# Editing a minibinder against a MaoC family dehydratase

The target was a MaoC family dehydratase from Pseudomonadota. Its binding site consisted mostly of loops, with a few helix and strand residues alongside.

Target sequence: MNDGKKMYWEDFSPGVRECIGQVTVDRQEVFEFAERYDPQPFHIDEEAAKNSIYGGIIASGWHTCSMVMRLMCDSYLLNSTSLGSPGIEEVKWLLPVYPDDVLTAFRTVTETRASASKPDRGIVKTFWETENQSGDLVMSMAGINFFLRRAT

Starting binder, 82 residues in four helices: MLSEEELELYREVRAKAKEILEAGRVTEEDIEELEELFKRHPELKQNPLYMHVHILKRKGLSQEHRLKVVRELYEEVEEELR

Co-folded model of the target and the binder:
Amino acid sequence: MNDGKKMYWEDFSPGVRECIGQVTVDRQEVFEFAERYDPQPFHIDEEAAKNSIYGGIIASGWHTCSMVMRLMCDSYLLNSTSLGSPGIEEVKWLLPVYPDDVLTAFRTVTETRASASKPDRGIVKTFWETENQSGDLVMSMAGINFFLRRAT
Amino acid sequence: MLSEEELELYREVRAKAKEILEAGRVTEEDIEELEELFKRHPELKQNPLYMHVHILKRKGLSQEHRLKVVRELYEEVEEELR
Repeated sequence: MNDGKKMYWEDFSPGVRECIGQVTVDRQEVFEFAERYDPQPFHIDEEAAKNSIYGGIIASGWHTCSMVMRLMCDSYLLNSTSLGSPGIEEVKWLLPVYPDDVLTAFRTVTETRASASKPDRGIVKTFWETENQSGDLVMSMAGINFFLRRAT
Repeated sequence: MLSEEELELYREVRAKAKEILEAGRVTEEDIEELEELFKRHPELKQNPLYMHVHILKRKGLSQEHRLKVVRELYEEVEEELR
């Protein structure tokens, strides 16, 4: 049980799949994100999207990553000793994400290890899965984060 | 390199997609059959060809659009089997 204390490296447990939150895909936000960052026609142009294989507007895959990043922040990162990440090892965009989809994200820690070169921290490898309202897997990500160890 | 399970799936999908294209229309039964092919190979649920089946299940698609999706599925699976 987390009694409100900040999460350190030692608080991450491999193998436990946890829901980290849910978000409804907002149509206006899909347009705003895509116009700024990923203006491909099937993200911003209703007629082009209708005529694409998707049959309608879909969210940019990078927007889906950003929504999940927000869920990670709200669920655990902002109450943690995160020192950031060297990167995402893999992203798979498996199914299109449509406006009004309800996305639920899950986190599974796959590995933890202490840093050999920097004894004040440890490494957490994580696998994230994102499902739509039908339980279909729409995206997966694998990545690495650093967190401070407890002083003792 | 395709696994034995991927080869089996792709051959079945190719055959069904060709049947649909020759018939000139996509029925709800056709979509259910395609879905079942992927479900028989559960470790292949992340197979990129499944996106086409997922799109076909979307409501409101015209027959012209459904055939376009099946044609793309057929062409992609043919390329993988070459």

All structures and binding effects described here were estimated by modeling, and none was checked in an experiment. Target residues are always labeled as such, and all others belong to the binder.

## Candidate 1: Glu65 and Arg72

With glutamate in place of His65 and arginine in place of Glu72, predicted affinity was lower than for the starting design. Both original helix 4 residues lay against target Ile53, and His65 also hydrogen-bonded to the backbone of target Ser52 and Ile53. Losing those bonds may have hurt, but the candidate could not be placed reliably, so its new contacts were unknown.

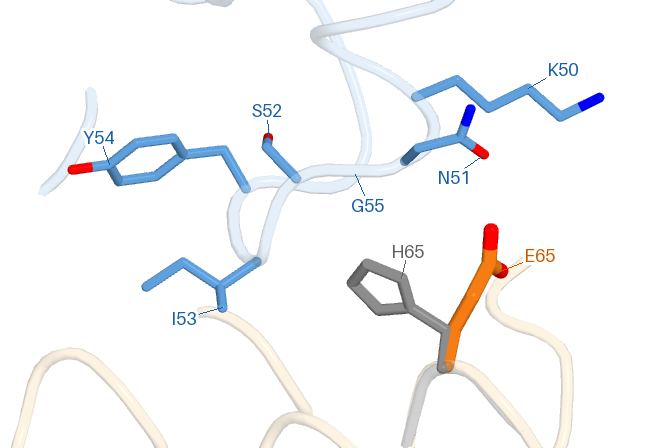
Glutamate (orange) in place of His65 (gray), overlaid on the earlier pose beside target Lys50 through Gly55 (blue). These views use one predicted model apiece and draw its polar contacts as dashes; the description keeps to bonds found in a majority of the models.

## Candidate 2: Thr55 and Asn68

Threonine in place of Ile55 and asparagine in place of Lys68 made the design less likely to bind, by the model. Ile55, on helix 3, had rested on target Ile53 and Tyr54, while Lys68, on helix 4, hydrogen-bonded to the backbone of target Asn51. A smaller, polar threonine may have suited that hydrophobic surface poorly, though no dependable pose emerged to show it.

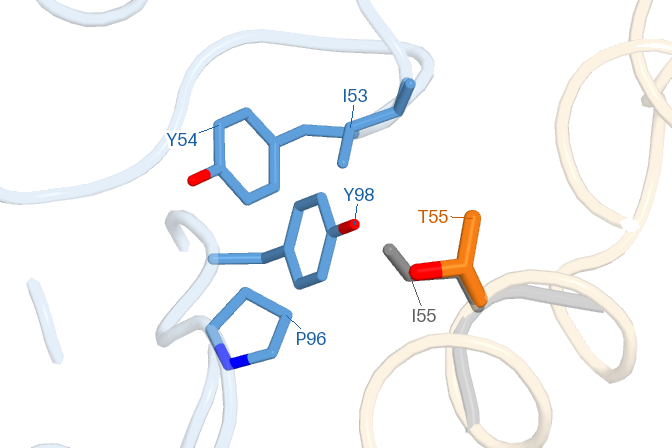
Threonine in place of Ile55, overlaid on the earlier pose, with target Ile53, Tyr54, Pro96 and Tyr98.

## Candidate 3: Glu11

Glutamate in place of Arg11 was predicted to be tolerated, without benefit. This helix 1 position made no lasting target contact with either charge, and the starting design remained the current lead.

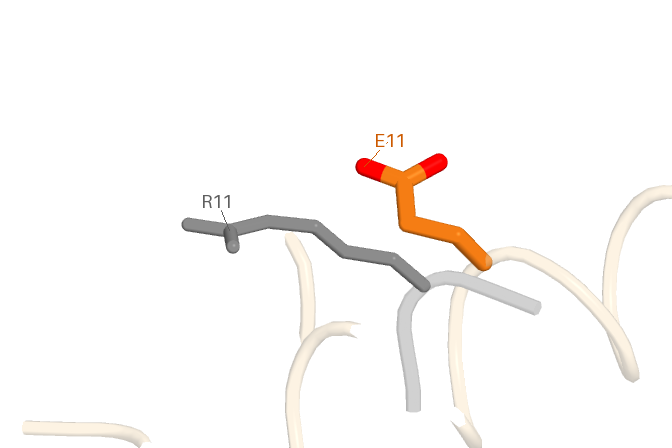
Glutamate in place of Arg11, with no target residue nearby.

## Candidate 4: Arg45 and Gly46

Arginine in place of Lys45 and glycine in place of Gln46, in the loop before helix 3, increased predicted affinity. Lys45 had lacked a consistent partner. Arginine formed a salt bridge with target Glu131, hydrogen-bonded to the backbone of target Gly135 and leaned on target Leu137, despite the nearby positive charge of target Arg17. Gly46 gave up most of glutamine's packing against target Leu94 and Leu137.

Elsewhere, Tyr50 gained contact with target Asp136, and His54 gained a hydrogen bond to the backbone of target Pro96. Arginine's broad guanidinium group can engage several acceptors at once, which plausibly helped, although glycine might also have let the loop adjust. Both edits were carried forward.

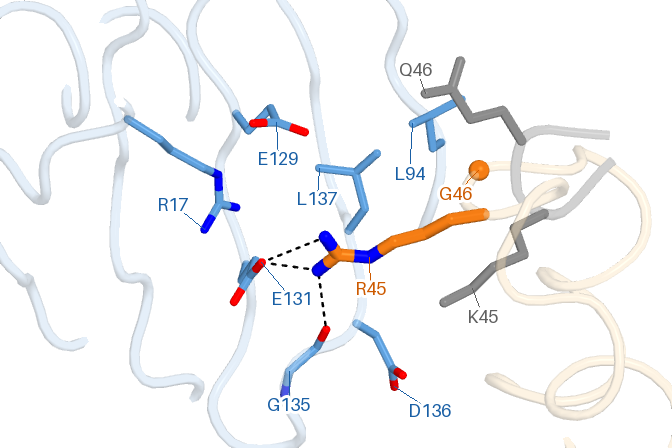
Arginine in place of Lys45 and glycine in place of Gln46, with target Arg17, Leu94, Glu131, Gly135 and Leu137.

## Candidate 5: Pro2, Glu25, Phe50 and Met73

This candidate had proline in place of Leu2, glutamate in place of Arg25, phenylalanine in place of Tyr50 and methionine in place of Leu73. Predicted affinity hardly moved, and the edits were not kept. Only position 50, on helix 3, touched the target consistently. Either ring lay against target Leu95 and Asp136, suggesting that the hydroxyl was dispensable.

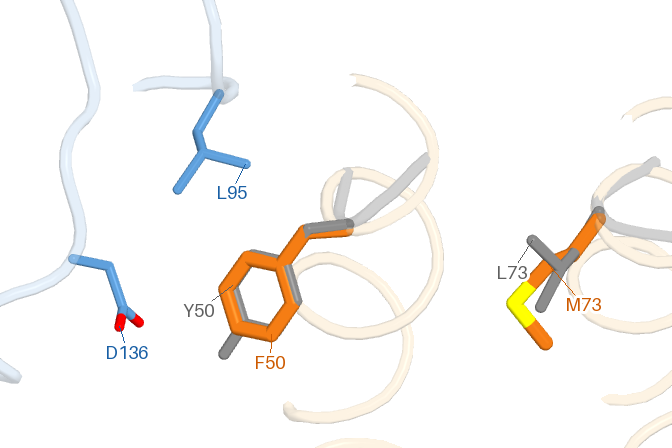
Phenylalanine in place of Tyr50 and methionine in place of Leu73, with target Leu95 and Asp136.

## Candidate 6: Lys45 and Glu55

Lysine in place of Arg45, together with glutamate in place of Ile55, was predicted to destabilize the complex severely. The resulting pose was too uncertain to interpret. The edits removed the arginine that reached target Glu131 and Gly135, and put a charge where isoleucine had covered target Ile53 and Tyr54. Either could have been costly.

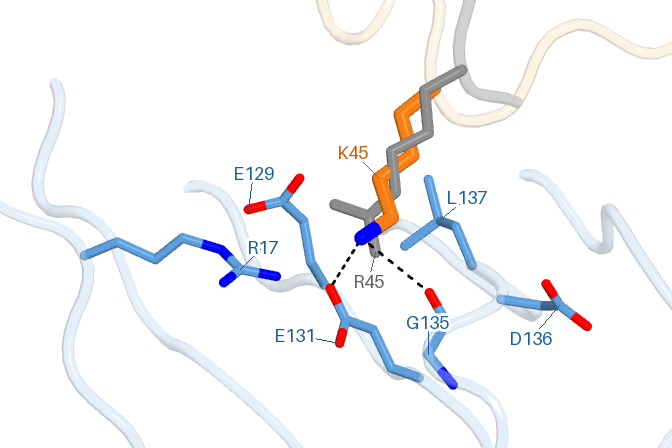
Lysine in place of Arg45, with target Arg17, Glu129, Glu131 and Gly135.

## Candidate 7: Trp68

With tryptophan in place of Lys68, predicted affinity was higher. In the current lead, the lysine only grazed target Asn51 and Ile53, whereas tryptophan settled against target Ser52 and Ile53. The broad, rigid indole probably covered this loop better than a flexible, charged chain could. As the only edit, it earned the credit and was kept.

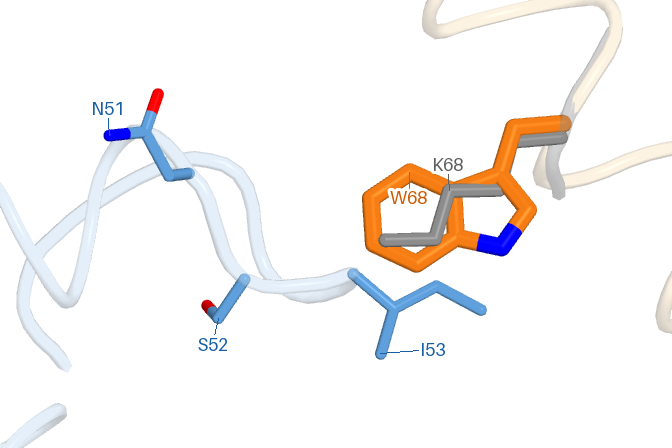
Tryptophan in place of Lys68, with target Asn51, Ser52 and Ile53.

## Candidate 8: Gly39, Lys45, Val55 and Leu68

Glycine in place of Lys39, lysine in place of Arg45, valine in place of Ile55 and leucine in place of Trp68 decreased predicted affinity sharply. Position 39, on helix 2, lost its salt bridge to target Asp136, and neither Lys45 nor Leu68 held a lasting contact. The shorter valine still reached target Tyr54 but no longer target Ile53. Tyr50 and His54 also lost the contacts gained in candidate 4. With polar and hydrophobic contacts disappearing together, no single edit could be blamed.

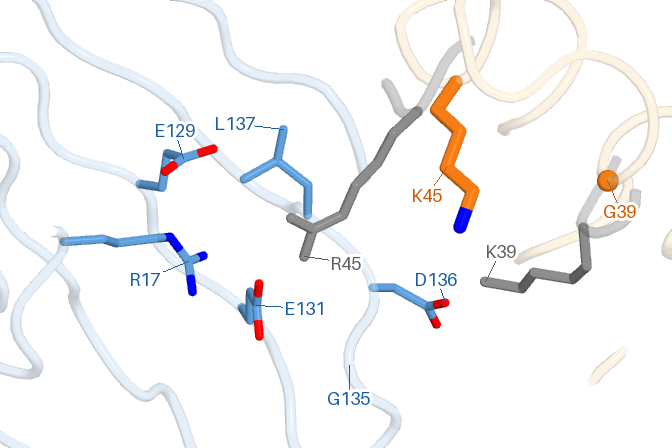
Lysine in place of Arg45 and glycine in place of Lys39, with target Glu131, Gly135 and Asp136.

## Candidate 9: Ile37, Ala39, Lys45 and Lys68

Next came isoleucine in place of Leu37, alanine in place of Lys39, and lysine in place of both Arg45 and Trp68. By the model, this candidate was far less likely to bind. Position 37 had no regular target partner before or after. Ala39 could not pair with target Asp136, and Lys45 merely brushed target Glu131, Gly135 and Leu137. Lys68 exchanged the indole's packing for a hydrogen bond to the backbone of target Asn51.

His54 switched its hydrogen bond from target Pro96 to target Asp136, which Tyr50 stopped touching. The new bonds apparently could not replace the lost salt bridges and packing.

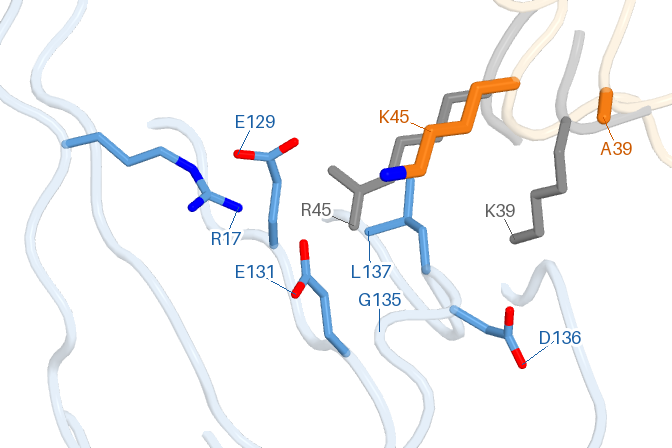
Lysine in place of Arg45 and alanine in place of Lys39, with target Glu131, Gly135, Asp136 and Leu137.

## Candidate 10: Thr3, Ser43, Phe50 and Tyr52

Threonine in place of Ser3, serine in place of Glu43, phenylalanine in place of Tyr50 and tyrosine in place of His52 were together predicted to be advantageous. Tyr52, on helix 3, reached target Ile53, where histidine had made no regular contact. Phe50 stayed against target Leu95 and Asp136 while giving up a hydrogen bond to the latter. Loop positions 3 and 43 remained outside the interface.

The larger ring at position 52 was the likeliest explanation, especially since Phe50 had appeared in candidate 5 without a gain, but it was never tested alone. All four edits entered the current lead.

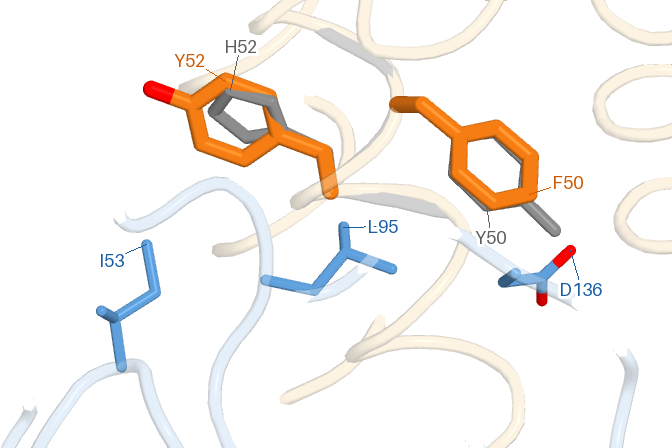
Phenylalanine in place of Tyr50 and tyrosine in place of His52, with target Ile53, Leu95 and Asp136.

## Candidate 11: Lys45 and Trp50

With lysine in place of Arg45 and tryptophan in place of Phe50, predicted affinity was much lower. By now Arg45 bridged both target Glu129 and Glu131 and bonded to the backbone of target Gly135. Of these, lysine retained only the bridge to target Glu131, while still sitting near the like charge of target Arg17.

Trp50 kept phenylalanine's partners, but Lys39 lost its salt bridge to target Asp136. Lysine's single amine probably could not sustain arginine's network, though tryptophan's bulk may have contributed.

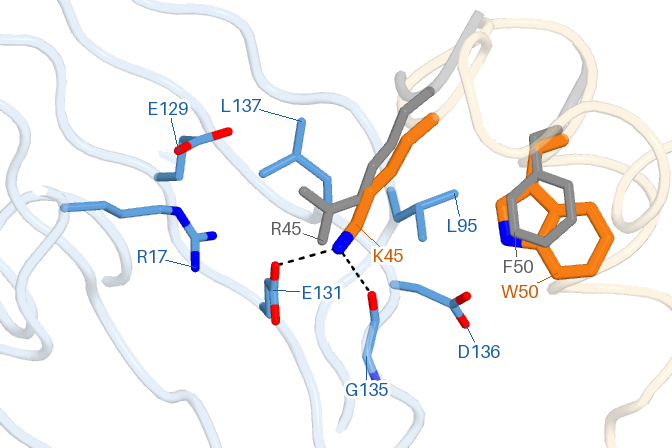
Lysine in place of Arg45 and tryptophan in place of Phe50, with target Arg17, Leu95, Glu129, Glu131 and Asp136.

## Candidate 12: Val50, His58, Met61 and Arg72

The combination of valine in place of Phe50, histidine in place of Arg58, methionine in place of Leu61 and arginine in place of Glu72 was predicted to be very damaging. Val50 touched target Leu95 but fell short of target Asp136. In the loop after helix 3, His58 preserved contacts with target Gly55 and Tyr98, and Met61, like leucine, only skimmed the surface. Arg72 still lay against target Ile53.

Two unedited residues lost salt bridges: Lys39 with target Asp136, and Arg45 with target Glu129. Removing the ring at position 50 may have shifted that side of the interface.

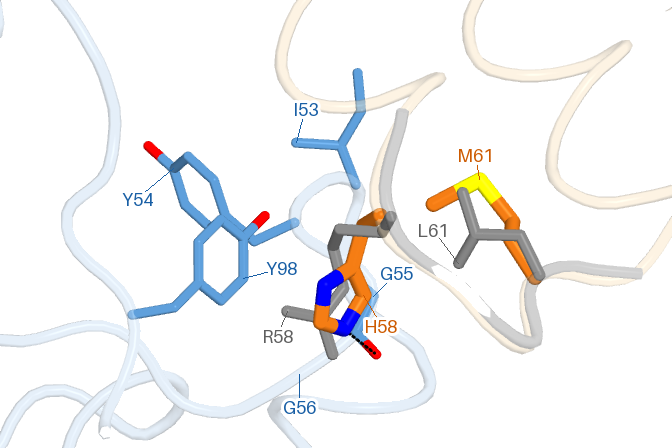
Histidine in place of Arg58 and methionine in place of Leu61, with target Ile53 through Gly56 and Tyr98.

## Candidate 13: Leu54 and Gln58

Leucine in place of His54 and glutamine in place of Arg58 left predicted affinity about level. The hydrogen bonds to the backbone of target Pro96 and Gly55 disappeared. However, Leu54 kept helix 3 against target Leu95 and Pro96 and added target Tyr98, which Gln58 also touched. Extra hydrophobic packing may have offset the lost bonds, or they may have mattered little. The current lead stayed.

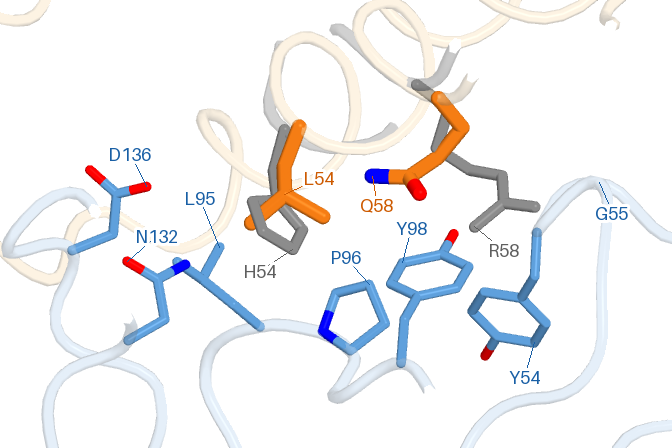
Leucine in place of His54 and glutamine in place of Arg58, with target Gly55, Leu95, Pro96 and Tyr98.

## Candidate 14: Gln36

Glutamine in place of Glu36 was predicted to be neutral and was not adopted. Neither side chain engaged the target from this helix 2 position.

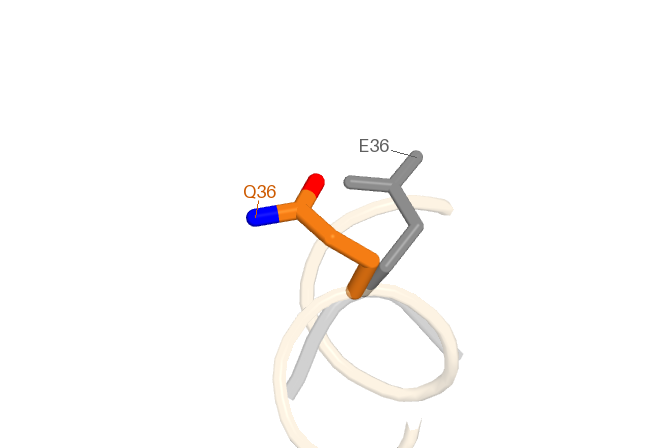
Glutamine in place of Glu36, with no target residue close by.

## Candidate 15: Leu66 and Gln82

With leucine in place of Arg66 and glutamine in place of Arg82, the design was about as likely to bind as the current lead, by the model. These positions, on helix 4 and at the C-terminus, had no persistent target contacts before or after. Neither edit was kept.

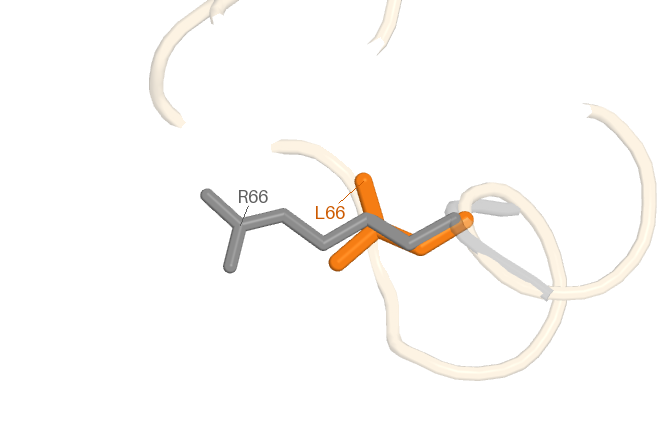
Leucine in place of Arg66, with no target residue in range.

## Candidate 16: Pro4 and Pro59

Proline in place of both Glu4 and Lys59 was predicted to be tolerated, with no gain, so the current lead stood. Neither position engaged the target. Proline often fits at the start of a helix or in a loop, which is where these two sat.

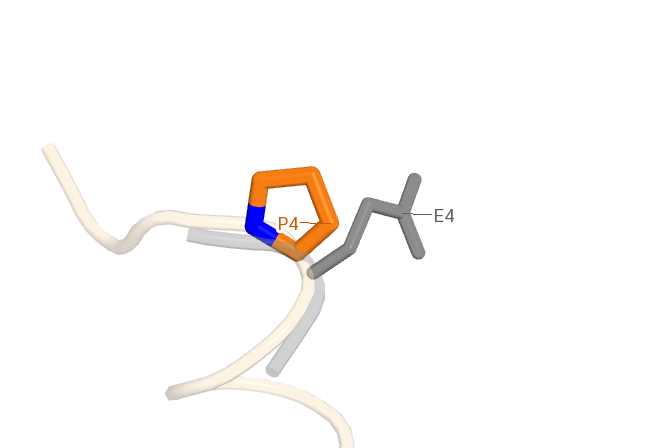
Proline in place of Glu4, with no neighboring target residue.

## The resulting design

Candidate 10 was the best overall, with much higher predicted affinity than the start. It carried Arg45 and Gly46 from candidate 4, Trp68 from candidate 7, and its own Thr3, Ser43, Phe50 and Tyr52. Its interface was modeled with confidence.

Final sequence: MLTEEELELYREVRAKAKEILEAGRVTEEDIEELEELFKRHPSLRGNPLFMYVHILKRKGLSQEHRLWVVRELYEEVEEELR

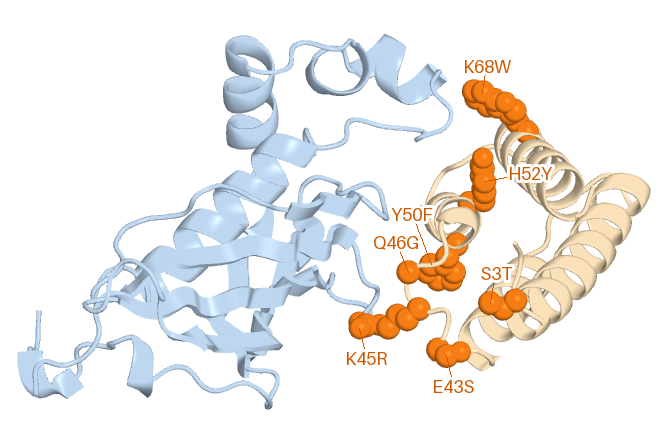
The whole final complex, with the target pale blue, the binder pale orange and side chains that differ from the start as orange spheres.

## What this target wants from a binder

The predictions favored generous hydrophobic coverage of target Ile53, using isoleucine at position 55 and large aromatics at 68 and probably 52. His65 added hydrogen bonds to the same loop's backbone. Against target Leu95, Pro96 and Tyr98, they favored phenylalanine or tyrosine at position 50, and accepted either His54 with Arg58 or Leu54 with Gln58.

On the acidic side, they favored arginine at position 45, facing target Glu129, Glu131 and Gly135, and lysine at 39, facing target Asp136. Every candidate that returned position 45 to lysine had much lower predicted affinity, though each carried other edits too.

Also on the evidence of combined edits, the predictions argued against smaller or polar residues at 55, glycine or alanine at 39, valine or tryptophan at 50, glutamate at 65 and arginine at 72. Edits confined to positions outside the interface made little predicted difference.